Q: The target is a DUF86 domain-containing protein from Nitrobacteraceae: MRSDVSTVALSDIQHHIELAIAFSRGLTETEFKNDLRTVYAVTRCLEIISEASRRVSDDIKNRHSSIPWKQIAGSGNVYRHDYEDVAAQMIWETVHRALPALKAMVAEELARRDEQRPQ

The starting antibody Fv, numbered sequentially along each chain, is: VH: QVELVQSGAEVKKPGESLKISCKGSGYPFTDAFLGWVRQAPGKGLEWMGEIVPKDSDTEYSPSFQGQVTISADKSISTAYLQWSSLKASDTAMYYCARYQLFANYLAYWGQGTLVTVSS VL: DIALTQPASVSGSPGQSITISCTGTSSDVEYLKVVSWYQQHPGKAPKLMIYEVSKRPSGVSNRFSGSKSGNTASLTISGLQAEDEADYYCSSGPTTNSGTVFGGGTKLTVL

Backbone model:
């Protein structure tokens, strides 16, 4: 039961990292910041990643202590009222600076779980 | 551009209270973790603690737990560091700094607030 | 908890390369994946120079590079210039509830 919840959470994280990367592919930072629809779509991906990270089990989090789980869980609901253009820079930085390490960890854990399943 | 503007220098006596501030602009203040860093004269950087302003639990370094209070007022995008009773050993430069979203390194720094505590 | 050890000082001549070390006191190499480096000139706030061991924020010269080997992270400054004279701090943290840790700092002198 717990392993099913964590597998769904990891898959949600993986899917939305892939979407965030795909949505921003081919854009410069300046182009991204001026593409409000894409900014909102990527922001939504980050919100989903943050929420899903809260459902990942402690044993997985302890195996990957270099991933800032508290920071991910606490900071994914990006508040956009006053500073949408500058929030876009922060979102861009998150996709390009922070998501690659999280993507690698999720891929490793999903592969570990697939190896444990009967064929 | 991300900017963190701190309150001005303070000269205090032992036993007095103090609250210094850090106003954030150019990013979604409520979603990014903000840290406080102390630097005693001629000494290195010491992490004091952090807050995420949204809901905000704080985390303190064991060395500063119970010594200071970190708080925020999200309605004015401002974080605070507060002492109820200053000691001469509290003489230091105090920096606020914003974490990279989804990461635990300090991407942007305030200019610092010098606090001098002397009889 | 981790502690990060740096030499108190290093020096070099203009045009040379220098390296500043940052050694963990734990055998857990996981924290080495998130080492960052900060430059601080006298009277100024620290500035992020390197994140995630070897990555540079935009605006940071490619003369600054980072690496790791074993239990040690390193900052290398090539083509040393007078304005590189500053204090340098490595940083990392146990990311799962212990917050951020700084090394003791290294004063770089350009001779």
């Amino acid at each position: 039961m717990r392993s099913d919840v964590s597998t769904v959470a990891l898959s949600d994280i993986q899917h939305h990292i892939e979407l965030a990367i795909a949505f921003s592919r081919g854009l410069t930072e300046t182009e991204f910041k001026n593409d409000l629809r894409t900014v909102y779509a990527v922001t939504r991906c980050l919100e989903i990643i943050s929420e899903a990270s809260r459902r990942v089990s402690d044993d997985i989090k302890n195996r990957h202590s270099s991933i800032p789980w508290k920071q991910i869980a606490g900071s994914g609901n990006v508040y956009r009222h006053d500073y949408e253009d500058v929030a876009a820079q922060m979102i861009w930085e998150t996709v390009h600076r922070a998501l690659p390490a999280l993507k690698a960890m999720v891929a490793e854990e999903l592969a570990r779980r697939d190896e444990q399943r009967p064929q | 551009q991300v900017e963190l503007v701190q309150s001005g220098a303070e000269v205090k006596k032992p036993g007095e209270s103090l609250k210094i501030s850090c106003k954030g602009s150019g990013y979604p203040f409520t979603d990014a973790f903000l840290g406080w860093v102390r630097q005693a004269p001629g000494k290195g950087l010491e992490w004091m603690g952090e807050i995420v302003p949204k809901d905000s639990d704080t985390e303190y370094s064991p060395s500063f737990q119970g010594q200071v209070t970190i708080s925020a007022d999200k309605s004015i995008s401002t974080a605070y560091l507060q002492w109820s009773s200053l000691k001469a050993s509290d003489t230091a430069m105090y920096y606020c700094a914003r974490y990279q979203l989804f990461a635990n390194y300090l991407a942007y720094w305030g200019q610092g607030t010098l606090v001098t505590v002397s009889s | 908890d981790i502690a990060l050890t740096q030499p108190a000082s290093v020096s070099g001549s203009p045009g040379q390369s220098i390296t500043i070390s940052c050694t963990g006191t734990s055998s857990d190499v996981e924290y080495l994946k998130v080492v960052s480096w900060y430059q601080q000139h006298p009277g100024k706030a620290p500035k992020l120079m390197i994140y995630e061991v070897s990555k540079r924020p935009s605006g940071v010269s490619n003369r600054f590079s980072g690496s790791k080997s074993g239990n040690t992270a390193s900052l290398t400054i090539s083509g040393l210039q007078a304005e590189d004279e500053a204090d340098y701090y490595c940083s990392s943290g146990p990311t799962t509830n212990s917050g951020t840790v700084f090394g003791g700092g290294t004063k770089l002198t350009v001779l």

A: The structures and binding outcomes discussed here are computed predictions, not measurements.

Q: Light Thr95 lies against target Ser65, Ser66 and Pro68 and hydrogen-bonds to the backbone there. If we introduce T95Q, should we expect improvement?

A: No, expect no meaningful change. Glutamine keeps the packing and backbone-to-backbone bond with target Ser65, so threonine's other contacts seem dispensable. The starting design remains the incumbent.

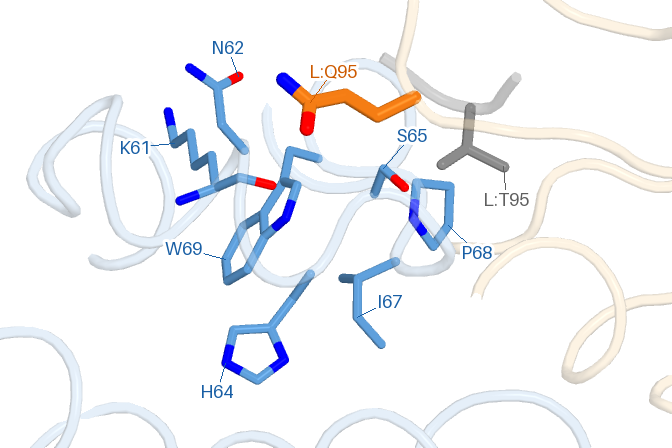
Light T95Q is shown near target Ser65 and Pro68, with the old side chain gray, the new one orange and target residues blue. In every panel, a dashed line is a polar contact in that particular model; the discussion ignores those that don't recur across predictions.

Q: Heavy Thr30 has no steady contact with the target. Does T30H raise binding?

A: It doesn't; predicted binding is flat. Histidine reaches target Arg80, but that contact apparently adds little.

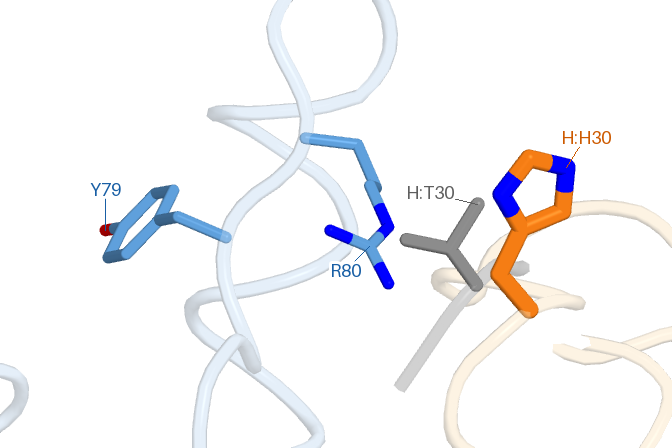
Heavy T30H is shown with target Tyr79 and Arg80.

Q: Heavy Phe102, in CDR-H3, sits among target Leu46, Ile49, Ile72, Ser75, Thr94 and Leu99. Is binding preserved, improved or reduced following F102L?

A: Greatly reduced, the prediction says. Leucine touches only target Ile72 and Thr94, and is probably too small to fill this largely hydrophobic pocket.

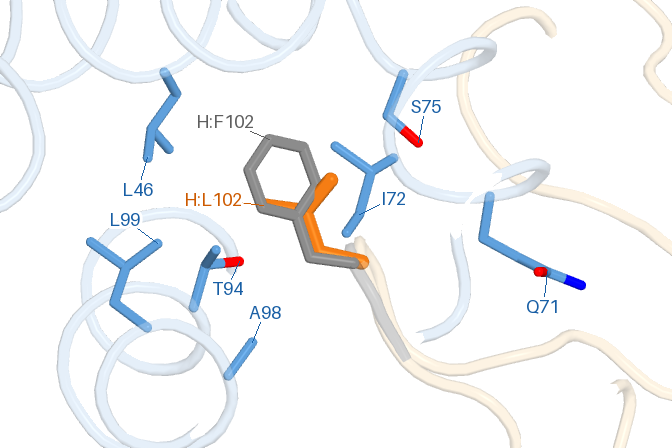
Heavy F102L is shown with target Leu46, Ile72, Thr94 and Leu99.

Q: What's the verdict on heavy F102S, which puts serine in that same pocket?

A: Unfavourable, with much weaker predicted binding. Serine contacts only target Ile72. A small polar side chain likely leaves bare the nonpolar surface that the ring covers.

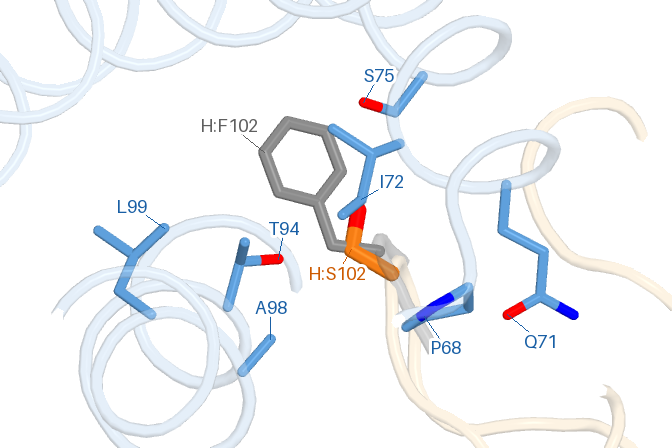
Heavy F102S is shown with target Ile72, Thr94 and Leu99.

Q: Heavy Pro28 rests on target Ala87 and Met90. Should we expect P28I to help?

A: No, expect about the same binding. Isoleucine keeps both contacts and adds target Val86, while heavy Glu59 loses its salt bridge to target Lys70. The gains and losses may cancel.

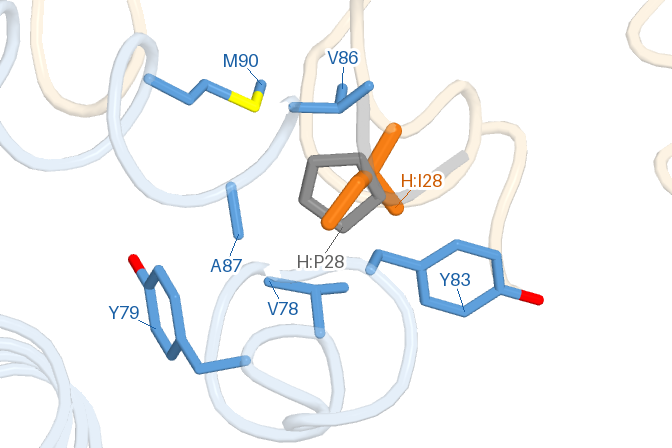
Heavy P28I is shown with target Val86, Ala87 and Met90.

Q: Heavy Asp31 touches target Val78. Does D31Q raise binding?

A: It doesn't; modelled binding stays level. Glutamine meets target Met90 as well as Val78, but the extra packing seems to count for little.

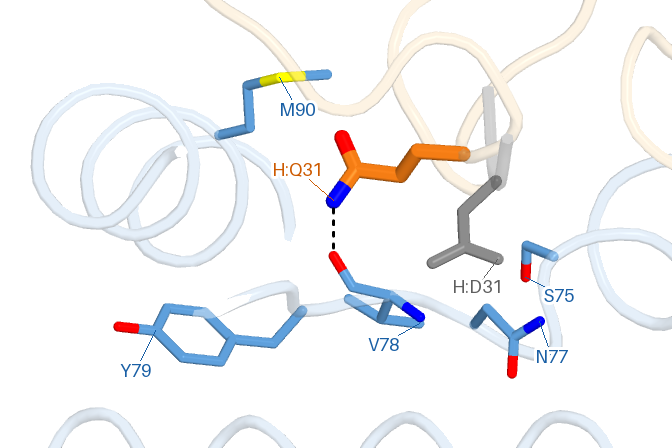
Heavy D31Q is shown with target Val78 and Met90.

Q: Back at heavy Phe102, in the hydrophobic pocket, is binding preserved, improved or reduced following F102W?

A: Improved, in the prediction, and this mutant becomes the incumbent. Tryptophan keeps target Leu46, Ile49, Ile72, Thr94 and Leu99, adds Ala98, and hydrogen-bonds to Ser75. Its backbone also bonds to target Gln71. The larger ring probably fills the pocket more completely, which fits the poor showing of leucine and serine.

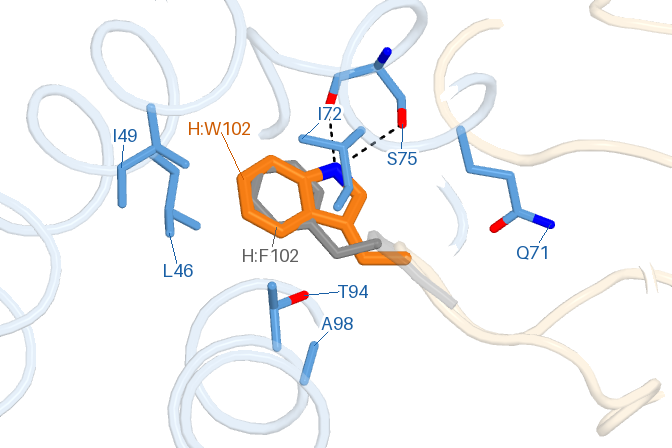
Heavy F102W is shown with target Leu46, Ile49, Ile72, Ser75 and Ala98.

Q: Next door, heavy Leu101 now lies against target Val78 and Met90. What's the verdict on L101F?

A: Favourable: predicted binding improves. Phenylalanine keeps both contacts, reaches target Ser75 and Thr94, and bonds through its backbone to target Arg97. Heavy Tyr105 and light Glu52 also settle against that arginine, so the gain may reflect better seating of the whole loop. The incumbent now carries heavy L101F/F102W.

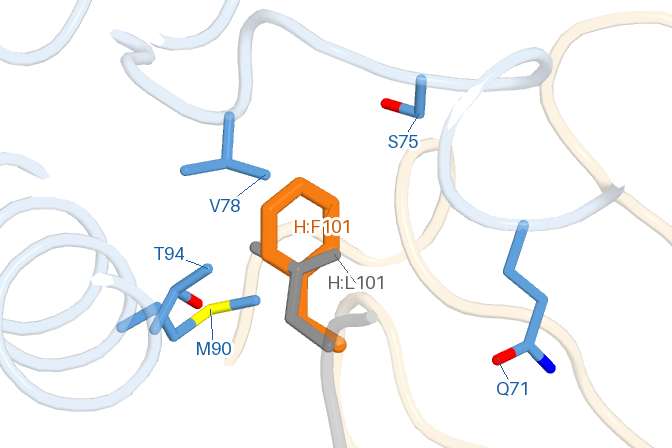
Heavy L101F is shown with target Ser75, Val78, Met90 and Thr94.

Q: Heavy Phe101 thus spans target Ser75, Val78, Met90 and Thr94. If we introduce F101Q, should we expect improvement?

A: No, expect no meaningful change. Of those four, glutamine keeps only Met90, but it hydrogen-bonds to the backbone of target Gly76. That bond may make up for the lost packing. Phenylalanine stays.

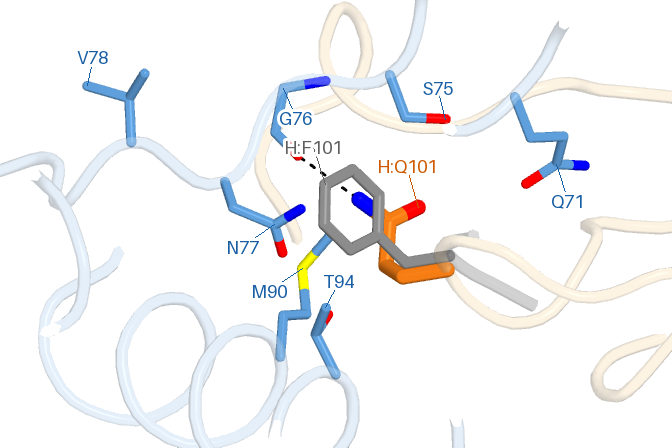
Heavy F101Q is shown with target Gly76, Val78 and Met90.

Q: In the incumbent, light Thr95 touches only target Ser65. Does T95L raise binding?

A: It doesn't; computed binding is flat. Leucine makes the same contact. As with glutamine, side-chain identity seems to matter little here.

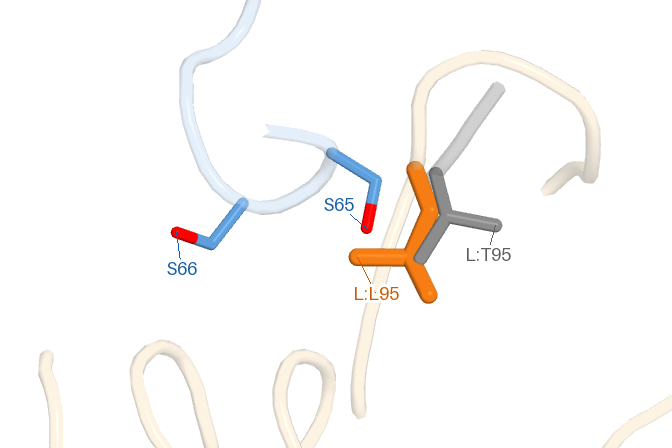
Light T95L is shown with target Ser65 and Ser66.

Q: Heavy Tyr99 leans on target Gln71. How does binding fare following Y99P?

A: It is predicted to be preserved. Proline only grazes target Gln71, which suggests that the tyrosine ring contributes little and that the loop tolerates a constrained backbone here.

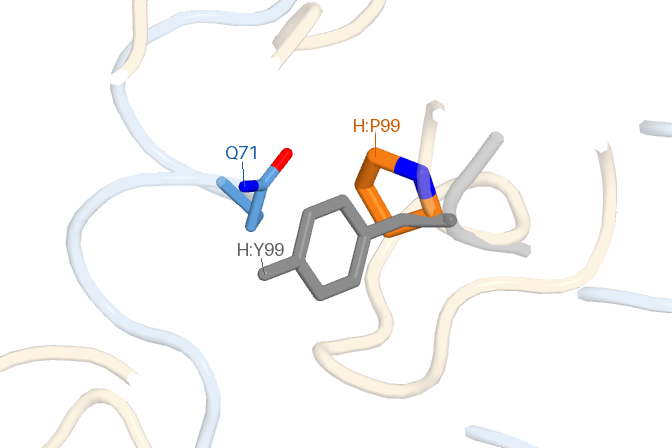
Heavy Y99P is shown with target Gln71.

Q: Heavy Phe33 sits against target Lys70 and Gln71. What's the verdict on F33L?

A: Neutral, with predicted binding essentially unchanged. Leucine touches both residues too, so a smaller hydrophobic side chain appears sufficient.

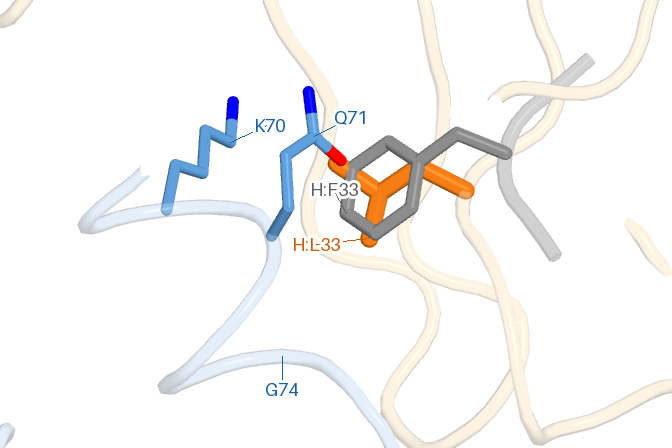
Heavy F33L is shown with target Lys70, Gln71 and Gly74.

Q: Heavy Trp102 contacts target Leu46, Ile49, Ile72, Thr94, Ala98 and Leu99. Should we expect W102S to improve the binder?

A: No, expect a steep decline. Serine keeps the backbone bond to target Arg97 but loses all the pocket contacts, and heavy Phe101 loses touch with target Ser75 and Val78. The large ring probably both anchors the loop and positions its neighbour.

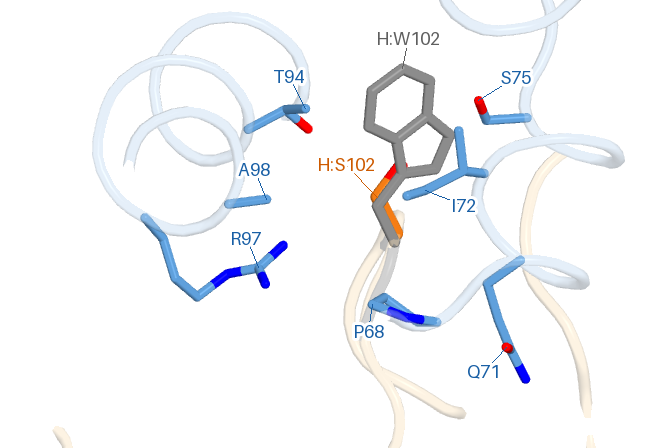
Heavy W102S is shown with target Ile72, Thr94, Arg97 and Ala98.

Q: Heavy Phe101 still covers the patch around target Val78 and Met90. Does F101R raise binding?

A: It doesn't; it lowers predicted binding. Arginine touches target Met90 and hydrogen-bonds to Thr94, but gives up Ser75, Val78 and the backbone bond to Arg97. Heavy Gln100 also loses its hold on target Glu93. Since neutral glutamine is tolerated, the likely trouble is fitting a long, positively charged side chain into this partly nonpolar patch.

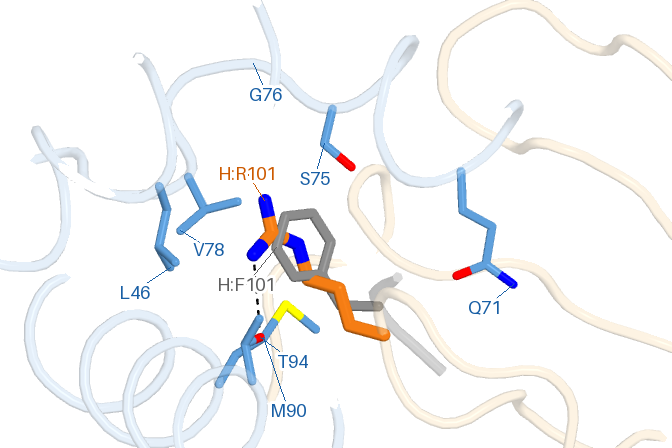
Heavy F101R is shown with target Ser75, Val78, Met90 and Thr94.

Q: Heavy Asp31 still touches target Val78. Is binding preserved, improved or reduced following D31E?

A: Preserved, as modelled. The longer glutamate trades that contact for target Asn77 and a salt bridge with target Arg80. The charge pair may only repay the cost of shedding water and leaving the valine.

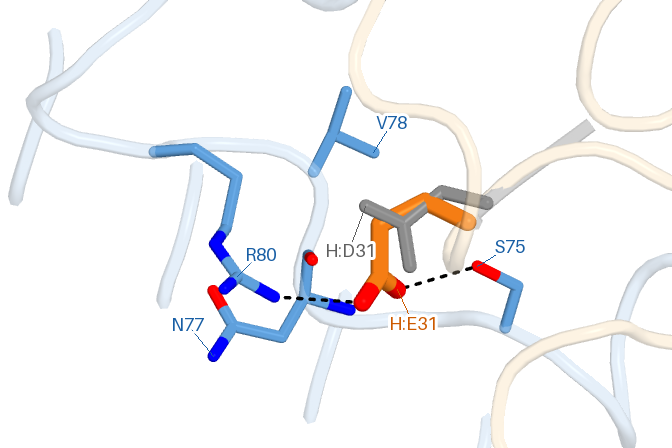
Heavy D31E is shown with target Asn77, Val78 and Arg80.

Q: What's the verdict on heavy F101Y, which adds a hydroxyl to the ring lying on target Ser75, Val78, Met90 and Thr94?

A: Neutral. Expected binding is about the same. Tyrosine retains those contacts and hydrogen-bonds to the backbone of target Gly76, perhaps merely replacing a bond to water. The incumbent stands.

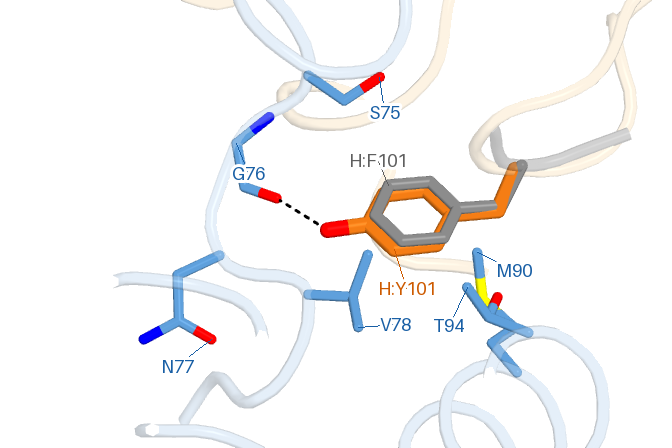
Heavy F101Y is shown with target Ser75, Gly76, Val78 and Met90.

Q: Which design ranks best overall?

A: The heavy L101F/F102W mutant, which has a confidently modelled interface and is predicted to bind far better than the start: VH: QVELVQSGAEVKKPGESLKISCKGSGYPFTDAFLGWVRQAPGKGLEWMGEIVPKDSDTEYSPSFQGQVTISADKSISTAYLQWSSLKASDTAMYYCARYQFWANYLAYWGQGTLVTVSS VL: DIALTQPASVSGSPGQSITISCTGTSSDVEYLKVVSWYQQHPGKAPKLMIYEVSKRPSGVSNRFSGSKSGNTASLTISGLQAEDEADYYCSSGPTTNSGTVFGGGTKLTVL

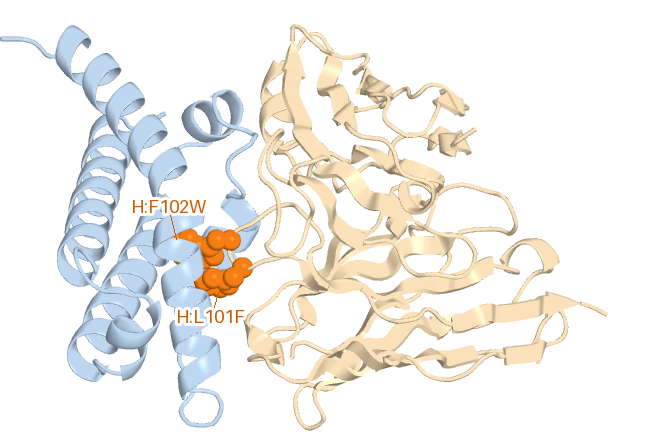
The whole complex is shown with the target pale blue, the binder pale orange, and heavy Phe101 and Trp102 as orange spheres.

Q: What does this target want from a binder?

A: Above all, the predictions favour a large aromatic at heavy 102, in the pocket lined by target Leu46, Ile49, Ile72, Thr94, Ala98 and Leu99. Tryptophan outranks phenylalanine there. At heavy 101, they favour an uncharged side chain that either spreads across target Ser75, Val78, Met90 and Thr94 or bonds to the backbone of target Gly76. Phenylalanine beats leucine, and tyrosine and glutamine do about as well as phenylalanine.

Around this core, the modelled interface pairs heavy Glu50 and Glu59 with target Lys70, heavy Gln100 with target Glu93, and heavy Tyr105 and light Glu52 with target Arg97, though no mutant tests these directly. The changes at heavy 28, 30, 31, 33 and 99 and light 95 make little difference, even when they add contacts. The predictions argue against arginine at heavy 101 and, most strongly, against shrinking heavy 102 to leucine or serine.